# Shaping a nanobody against a Paenibacillus STAS/SEC14 protein

The surface this nanobody covered, on a STAS/SEC14 domain-containing protein from Paenibacillus, included a strand near the start of the chain, a helix and the loop after it. Together they offered exposed backbone, charged side chains and nonpolar patches.

The target sequence: MIAETKMYPEFNTIFISLHGFAELAETVKEVEIFEASMPTLPIHEMSLIIDCNDMAPFKPEILPVLERCYVLYNGFKHAVLVNPKKVVAKSQLQRVAPSAGFKGHFVDTVEEAWAIVKS

The starting nanobody: QLQLVESGGGLVQAGGSLRLSCTASGFADVMGWFRQGPGKEREFVASIFWNDGSTNYADSVKGRFTISRDNAKNTLYLQMNSLKSEDTAVYYCAALLLNTTSPYSFFALGLYWGKGTRVTVSS

Folding the sequences together gives this model.
Amino acid sequence: MIAETKMYPEFNTIFISLHGFAELAETVKEVEIFEASMPTLPIHEMSLIIDCNDMAPFKPEILPVLERCYVLYNGFKHAVLVNPKKVVAKSQLQRVAPSAGFKGHFVDTVEEAWAIVKS
Amino acid sequence: QLQLVESGGGLVQAGGSLRLSCTASGFADVMGWFRQGPGKEREFVASIFWNDGSTNYADSVKGRFTISRDNAKNTLYLQMNSLKSEDTAVYYCAALLLNTTSPYSFFALGLYWGKGTRVTVSS
Repeated sequence: MIAETKMYPEFNTIFISLHGFAELAETVKEVEIFEASMPTLPIHEMSLIIDCNDMAPFKPEILPVLERCYVLYNGFKHAVLVNPKKVVAKSQLQRVAPSAGFKGHFVDTVEEAWAIVKS
Repeated sequence: QLQLVESGGGLVQAGGSLRLSCTASGFADVMGWFRQGPGKEREFVASIFWNDGSTNYADSVKGRFTISRDNAKNTLYLQMNSLKSEDTAVYYCAALLLNTTSPYSFFALGLYWGKGTRVTVSS
């Protein structure tokens, strides 16, 4: 998997695009970096878009780490995930979200995600 | 690899002032200060967005500390006024890259730390 992160200052938004599959060790490492980084940002005034459109299904070992991610996403003013095209990946993302208490949005397109952020 | 070098720490009496500096070897999207007091976890102090200069402060330092930058020197400052004994800590410069890539992961963030500079506030 390749994660690409971009900052859009004009919309106070972090945009992350995900491509392919996640590996456990790398994912845990990057979640720790994310956790350490968030205090440097006024995340309650910022938005997060995660484009999962090109994401592959997760191995079961990744699902607990996904729960940690949802908790972190809840710190943002808006947190919006763009659903994977692949049905299994979409099901995995959406099924874990309620147990993690995710408060954000799932949408099917990047355009829908920006509409929420800009509202 | 981004390098961060802090300076300006020292011993100061309560109510006094200090100015910390951090020189960066390259670009970062956000720079900031963290501190770690005796027996405590590292905590956020202040940050600044490099492009537009917007700032964020921990509640405990608002009104007393001012974060600023010198773009020409690629240097971050922390002006610390009205210092209290609770401000005693090692202060770390931090830099965050928000425009980056990472393999096999959900995120791509670059977080870099300096080695720290010690501030001791005596009563």

All structures and binding effects here came from computer prediction, not laboratory measurement. Each mutant was made from the running best and ranked against it. Numbering is sequential along each chain rather than by antibody convention.

## 1. Positions 47, 98 and 104

This mutant changed serine 47 to alanine, leucine 98 to phenylalanine and tyrosine 104 to proline. On the target, the serine had hydrogen-bonded to Thr40, the leucine had touched Met7, and the tyrosine had lain against Phe21, Glu23 and Glu26.

Computed binding went down sharply. No reliable pose emerged, and no single change could be blamed.

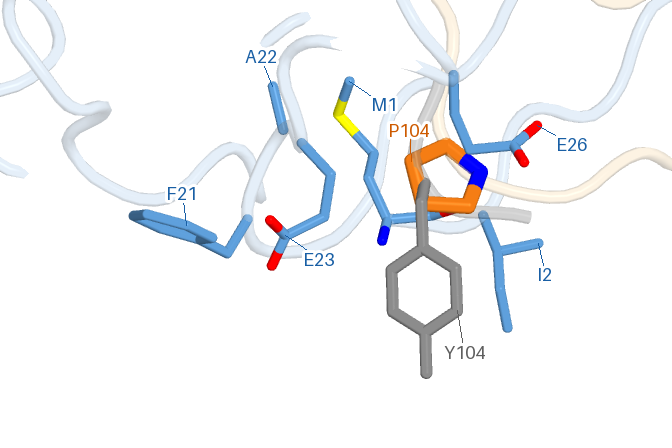
Tyrosine 104 (gray) to proline (orange), with target residues including Phe21, Glu23 and Glu26 in blue. Only one of the repeated predictions is pictured each time, with dashes for its possible hydrogen bonds; some don't hold up in repeat predictions, and the text doesn't count them.

## 2. Position 105

Changing serine 105 to arginine replaced a small residue resting against target Glu30. This was computed to be unfavorable. Arginine formed a salt bridge with Glu30, but binder Tyr104 and Phe106 lost some contacts, suggesting that fitting it in cost more than the charge pair returned.

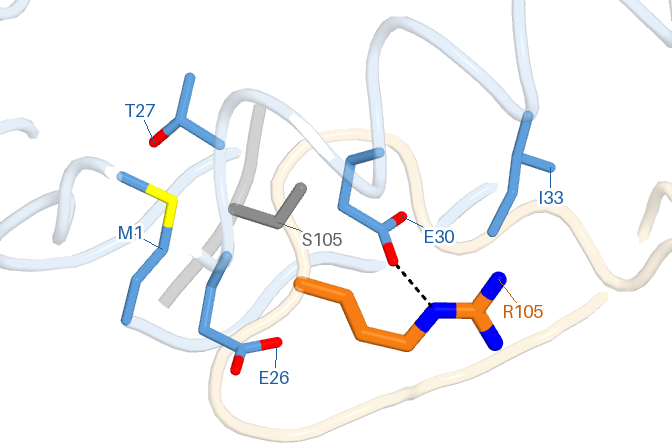
Serine 105 to arginine, with target Glu26, Thr27 and Glu30.

## 3. Position 107

Phenylalanine 107 to tyrosine added a hydroxyl to a ring surrounded by target Ile16, Glu30, Val31, Phe34, Cys69 and Tyr73. Computed binding went up, making this the running best. The ring kept those neighbors and hydrogen-bonded to Tyr73, so the gain probably came from adding a polar contact without sacrificing packing.

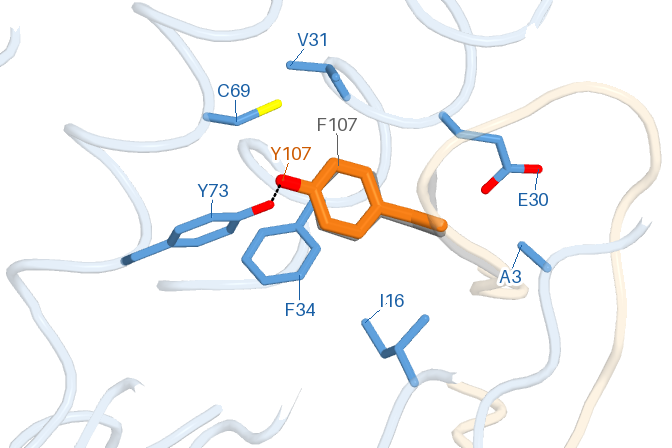
Phenylalanine 107 to tyrosine, with target Ile16, Phe34 and Tyr73.

## 4. Position 51

Asparagine 51 to serine shortened a side chain that only grazed target Pro9. Computed binding was essentially unchanged, and the change was not kept. Serine remained just as peripheral, which likely explained the indifference.

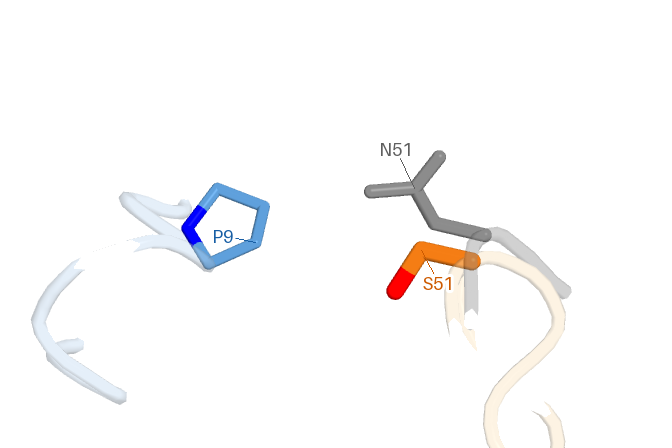
Asparagine 51 to serine, with target Pro9.

## 5. Position 98

Leucine 98 to threonine altered a residue that leaned on target Met7 and made backbone hydrogen bonds with Lys6 and Met7. The change was computed to be strongly unfavorable. Threonine touched target Thr5 and Met7, but those bonds disappeared, as did binder Asn99's bond to Met7. The shorter, more polar side chain may have shifted the pairing with the strand.

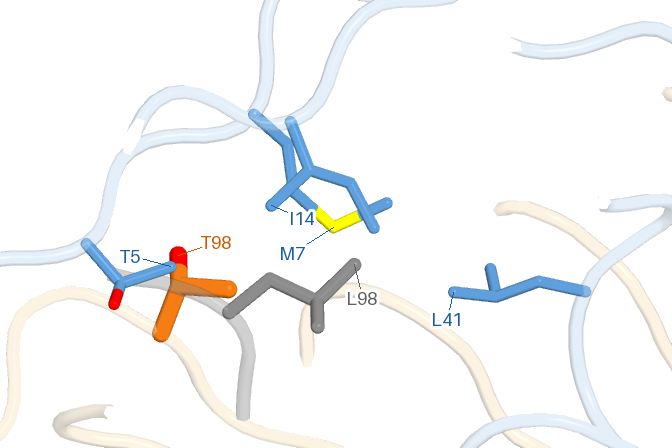
Leucine 98 to threonine, with target Thr5, Met7 and Leu41.

## 6. Position 100

Next came threonine 100 to leucine, where the binder's backbone paired with that of target Thr5. Computed binding held steady, and threonine stayed. The hydrogen bond survived, plausibly because it needed no particular side chain.

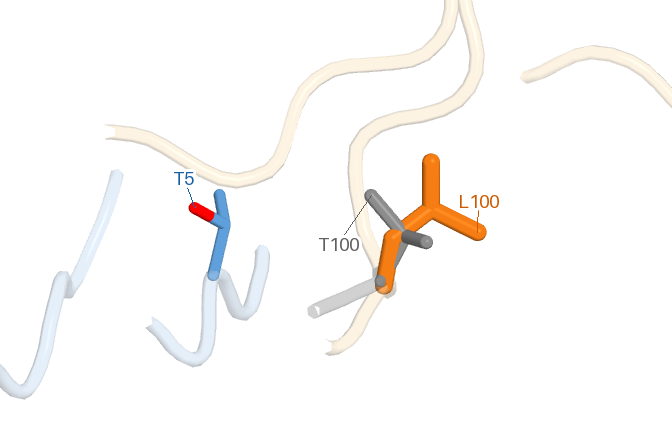
Threonine 100 to leucine, with target Thr5.

## 7. Positions 51, 96 and 104

Asparagine 51 to serine was combined with leucine 96 to asparagine and tyrosine 104 to methionine. On the target, the asparagine had skimmed Pro9, the leucine had touched Ser37 and Leu41, and the tyrosine had met Met1, Glu23 and Glu26.

Computed binding fell steeply, with no dependable pose. Losing nonpolar contact at position 96 was a possible cause, though not isolated here.

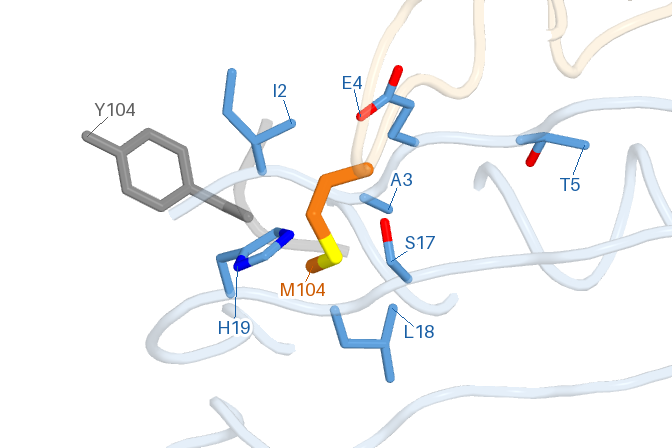
Tyrosine 104 to methionine, overlaid on the earlier pose, with target Ile2, Ala3 and Leu18.

## 8. Position 98

Leucine 98 to glutamate put a charge where leucine had rested on target Met7. The result was computed to be highly unfavorable, and the binder could not be placed with confidence. A carboxylate probably suited this nonpolar patch poorly, since shedding its surrounding water is costly.

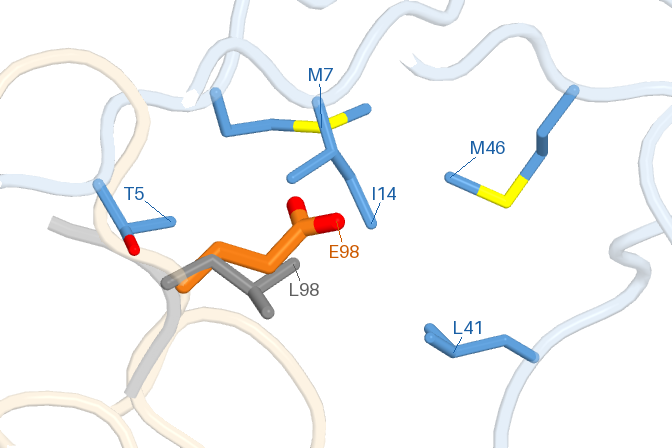
Leucine 98 to glutamate, overlaid on the earlier pose, with target Met7, Ile14 and Leu41.

## 9. Position 107

Tyrosine 107 to glutamine removed the ring lodged among target Ile16, Val31, Phe34 and Tyr73. A large drop in computed binding followed. Glutamine touched only target Ile33, suggesting that a flexible polar group could not replace the broad aromatic surface.

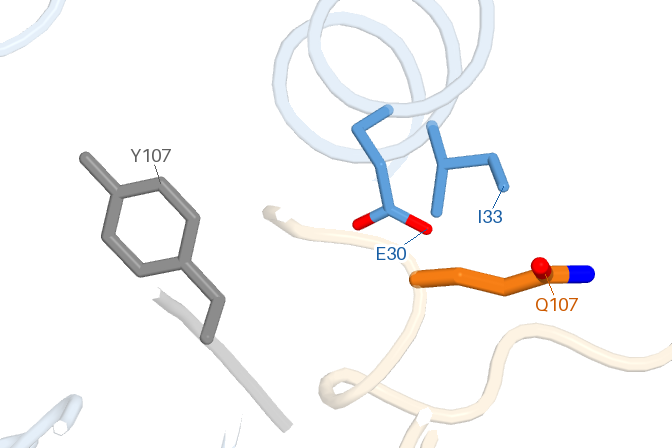
Tyrosine 107 to glutamine, with the old binder overlaid on the new pose beside target Glu30 and Ile33.

## 10. Positions 30, 99 and 109

This mutant changed valine 30 to arginine, asparagine 99 to alanine and leucine 109 to methionine. On the target, the valine had brushed Thr40 and Leu41, the asparagine had bonded to Met7's backbone, and the leucine had covered Ile33 and Phe34.

Together they were computed to be very unfavorable. Without a trustworthy pose, the cause remained unclear.

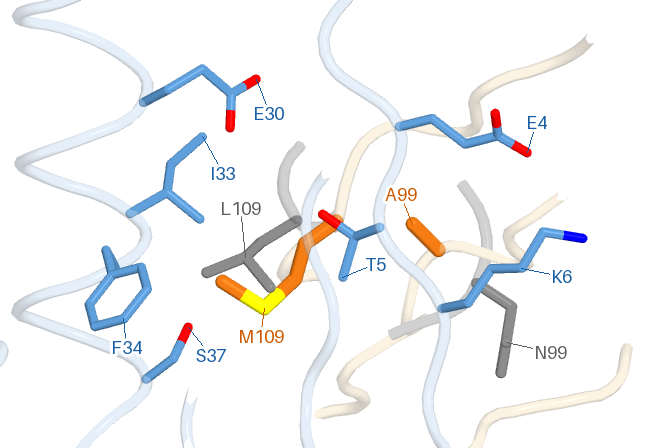
Leucine 109 to methionine and asparagine 99 to alanine, overlaid on the earlier pose, with target Lys6, Ile33 and Phe34.

## 11. Positions 51, 104 and 106

Asparagine 51 to serine, near target Pro9, accompanied tyrosine 104 to asparagine and phenylalanine 106 to asparagine. The tyrosine had touched target Met1, Glu23 and Glu26, and the phenylalanine had reached Ala22, Thr27, Met55, Phe58 and Ile62.

Computed binding rose, and all three changes entered the running best. None of the new residues held a lasting contact, while binder Leu98 gained target Leu41 and binder Tyr107 gained target Glu26 and Lys29. The binding loop may have settled better without the two rings, but no change could be credited alone.

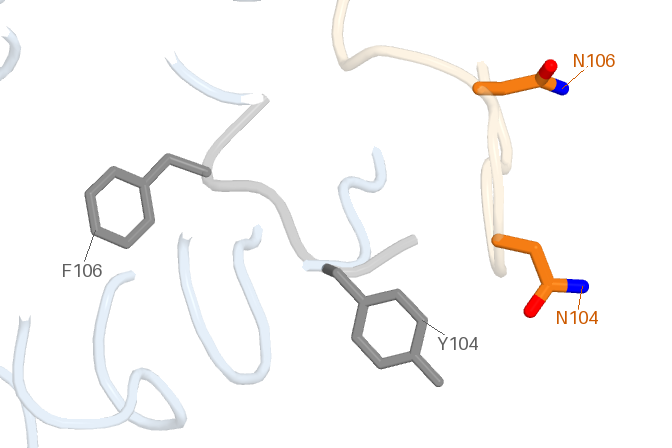
Phenylalanine 106 and tyrosine 104 to asparagine, with the old binder overlaid on the new pose and no target residue near enough to draw.

## 12. Position 103

Proline 103 to methionine replaced a rigid residue in faint contact with target Ile2. This was computed to be favorable and was carried forward. Methionine found no stable partner, so its contacts did not explain the gain. Binder Thr100 added a hydrogen bond to target Thr5's backbone, perhaps because the loop was freer.

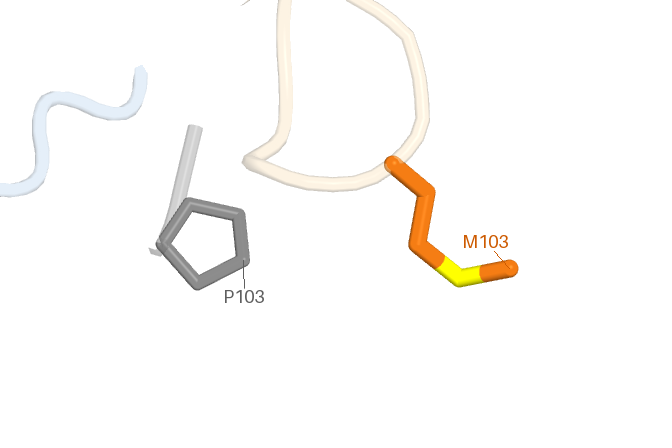
Proline 103 to methionine, with the old binder overlaid on the new pose and no target residue near enough to draw.

## 13. Position 108

Alanine 108 to leucine enlarged a residue that touched target Ile16 and bonded through its backbone to Thr5 and Glu30. Computed binding went far down. Leucine kept those contacts and added packing against target Ala3 and Glu30, but binder Thr100 lost its added bond. The extra bulk may have displaced the loop.

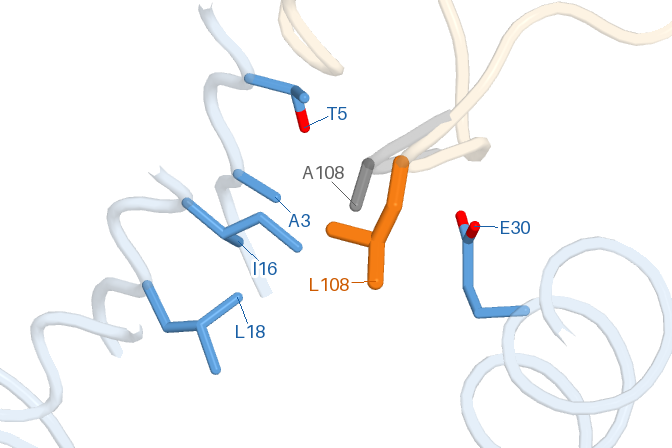
Alanine 108 to leucine, with target Ala3, Ile16 and Glu30.

## 14. Positions 96, 107 and 111

The changes were leucine 96 to phenylalanine, tyrosine 107 to phenylalanine and leucine 111 to tyrosine. Their target partners had been, respectively, Ser37 and Leu41; Lys29, Glu30 and Ile33; and Ala36.

The combination was computed to be strongly unfavorable. The binder adopted a different pose, with its Phe96 on target Met7 and its Tyr111 on target Met7, Leu41, Pro42 and Met46. Possibly the added rings did not fit the previous arrangement.

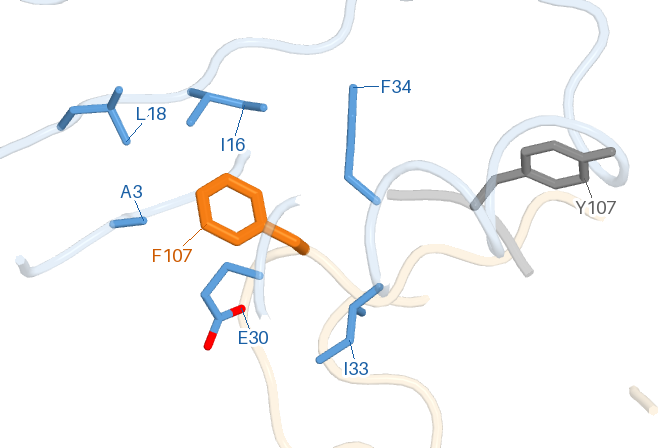
Tyrosine 107 to phenylalanine, with the old binder overlaid on the new pose beside target Ile16, Glu30 and Phe34.

## 15. Position 109

Leucine 109 to isoleucine moved the branch point of a side chain lying against target Phe34. Computed binding dropped heavily. Isoleucine still touched Phe34, while binder Leu98 lost target Leu41. Branching nearer the backbone might have strained the loop, though the contacts hardly explained so large a loss.

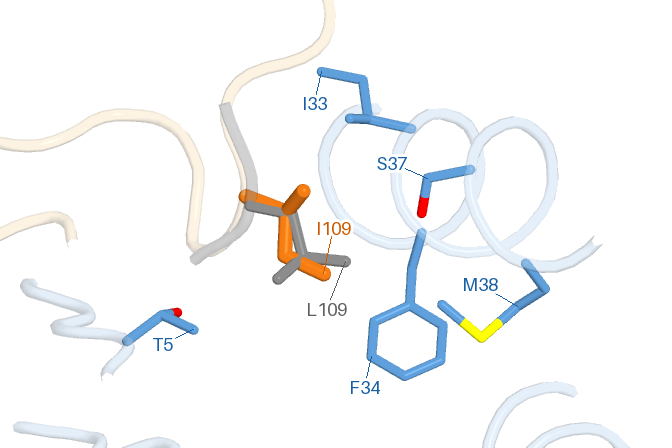
Leucine 109 to isoleucine, with target Ile33, Phe34 and Ser37.

## 16. Position 96

Leucine 96 to threonine shortened the side chain nestled against target Ser37 and Leu41. Computed binding went down by a wide margin. Threonine lost both contacts and hydrogen-bonded to target Thr40 instead, apparently a poor exchange for nonpolar packing.

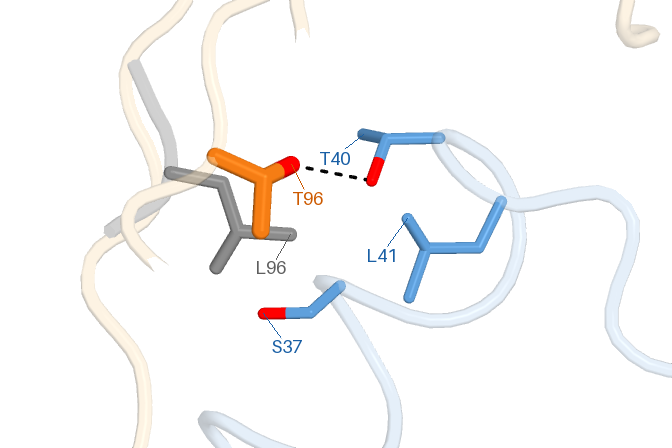
Leucine 96 to threonine, with target Ser37, Thr40 and Leu41.

## 17. Position 56

Asparagine 56 to aspartate added a charge to a residue that only skirted target Thr40 and Pro42. It was computed to be highly unfavorable, and no convincing pose remained. An unpaired charge at the rim may have been costly, but the sparse contacts could not establish that.

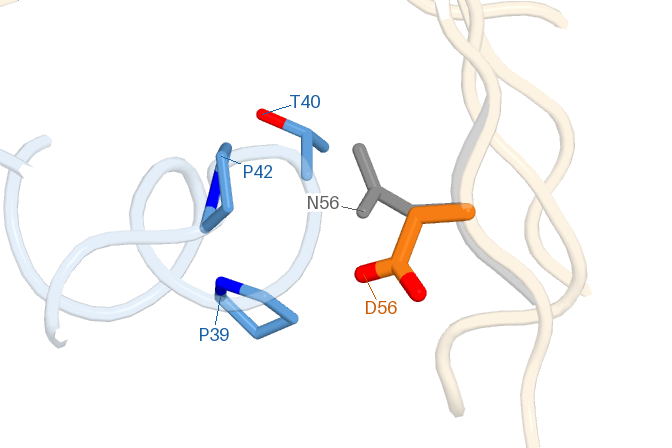
Asparagine 56 to aspartate, overlaid on the earlier pose, with target Pro39, Thr40 and Pro42.

## What this target wants

Mutant 12 was the overall best, with a confidently predicted interface and computed binding far above the start. It carried Ser51, Met103, Asn104, Asn106 and Tyr107.

Its sequence: QLQLVESGGGLVQAGGSLRLSCTASGFADVMGWFRQGPGKEREFVASIFWSDGSTNYADSVKGRFTISRDNAKNTLYLQMNSLKSEDTAVYYCAALLLNTTSMNSNYALGLYWGKGTRVTVSS

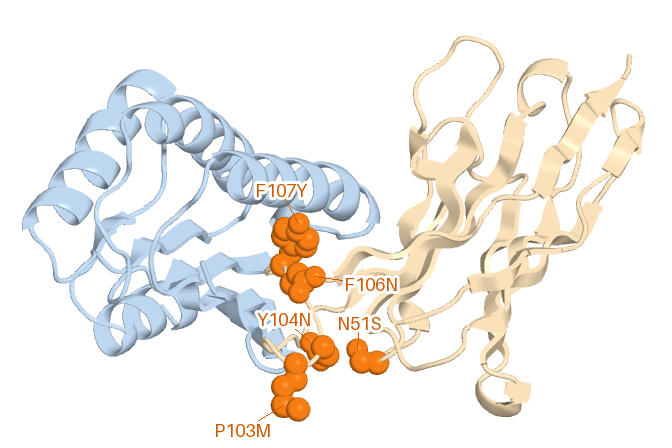
The final complex, with the target pale blue, the binder pale orange and side chains differing from the start as orange spheres.

The predictions favored leucines along the target's nonpolar surface: binder Leu96 on Ser37 and Leu41, Leu98 on Met7 and Leu41, and Leu109 on Phe34. They also favored an aromatic residue at binder position 107, preferably tyrosine, against the helix, and a small alanine at 108 beside target Ile16.

Binder residues 98 to 100 hydrogen-bonded to the target strand at Thr5 and Met7, with position 100 accepting threonine or leucine. Binder Phe34, Phe44, Ser47, Phe49 and Leu111 covered the end of the helix and the adjoining loop, though none was changed alone. Positions 103, 104 and 106 needed no steady target contact.

The predictions disfavored polar replacements at 96 and 98, isoleucine at 109, bulk at 108, arginine at 105 and negative charge at 56 or 98. They generally rewarded keeping the nonpolar fit and strand pairing intact over adding a contact that disturbed either.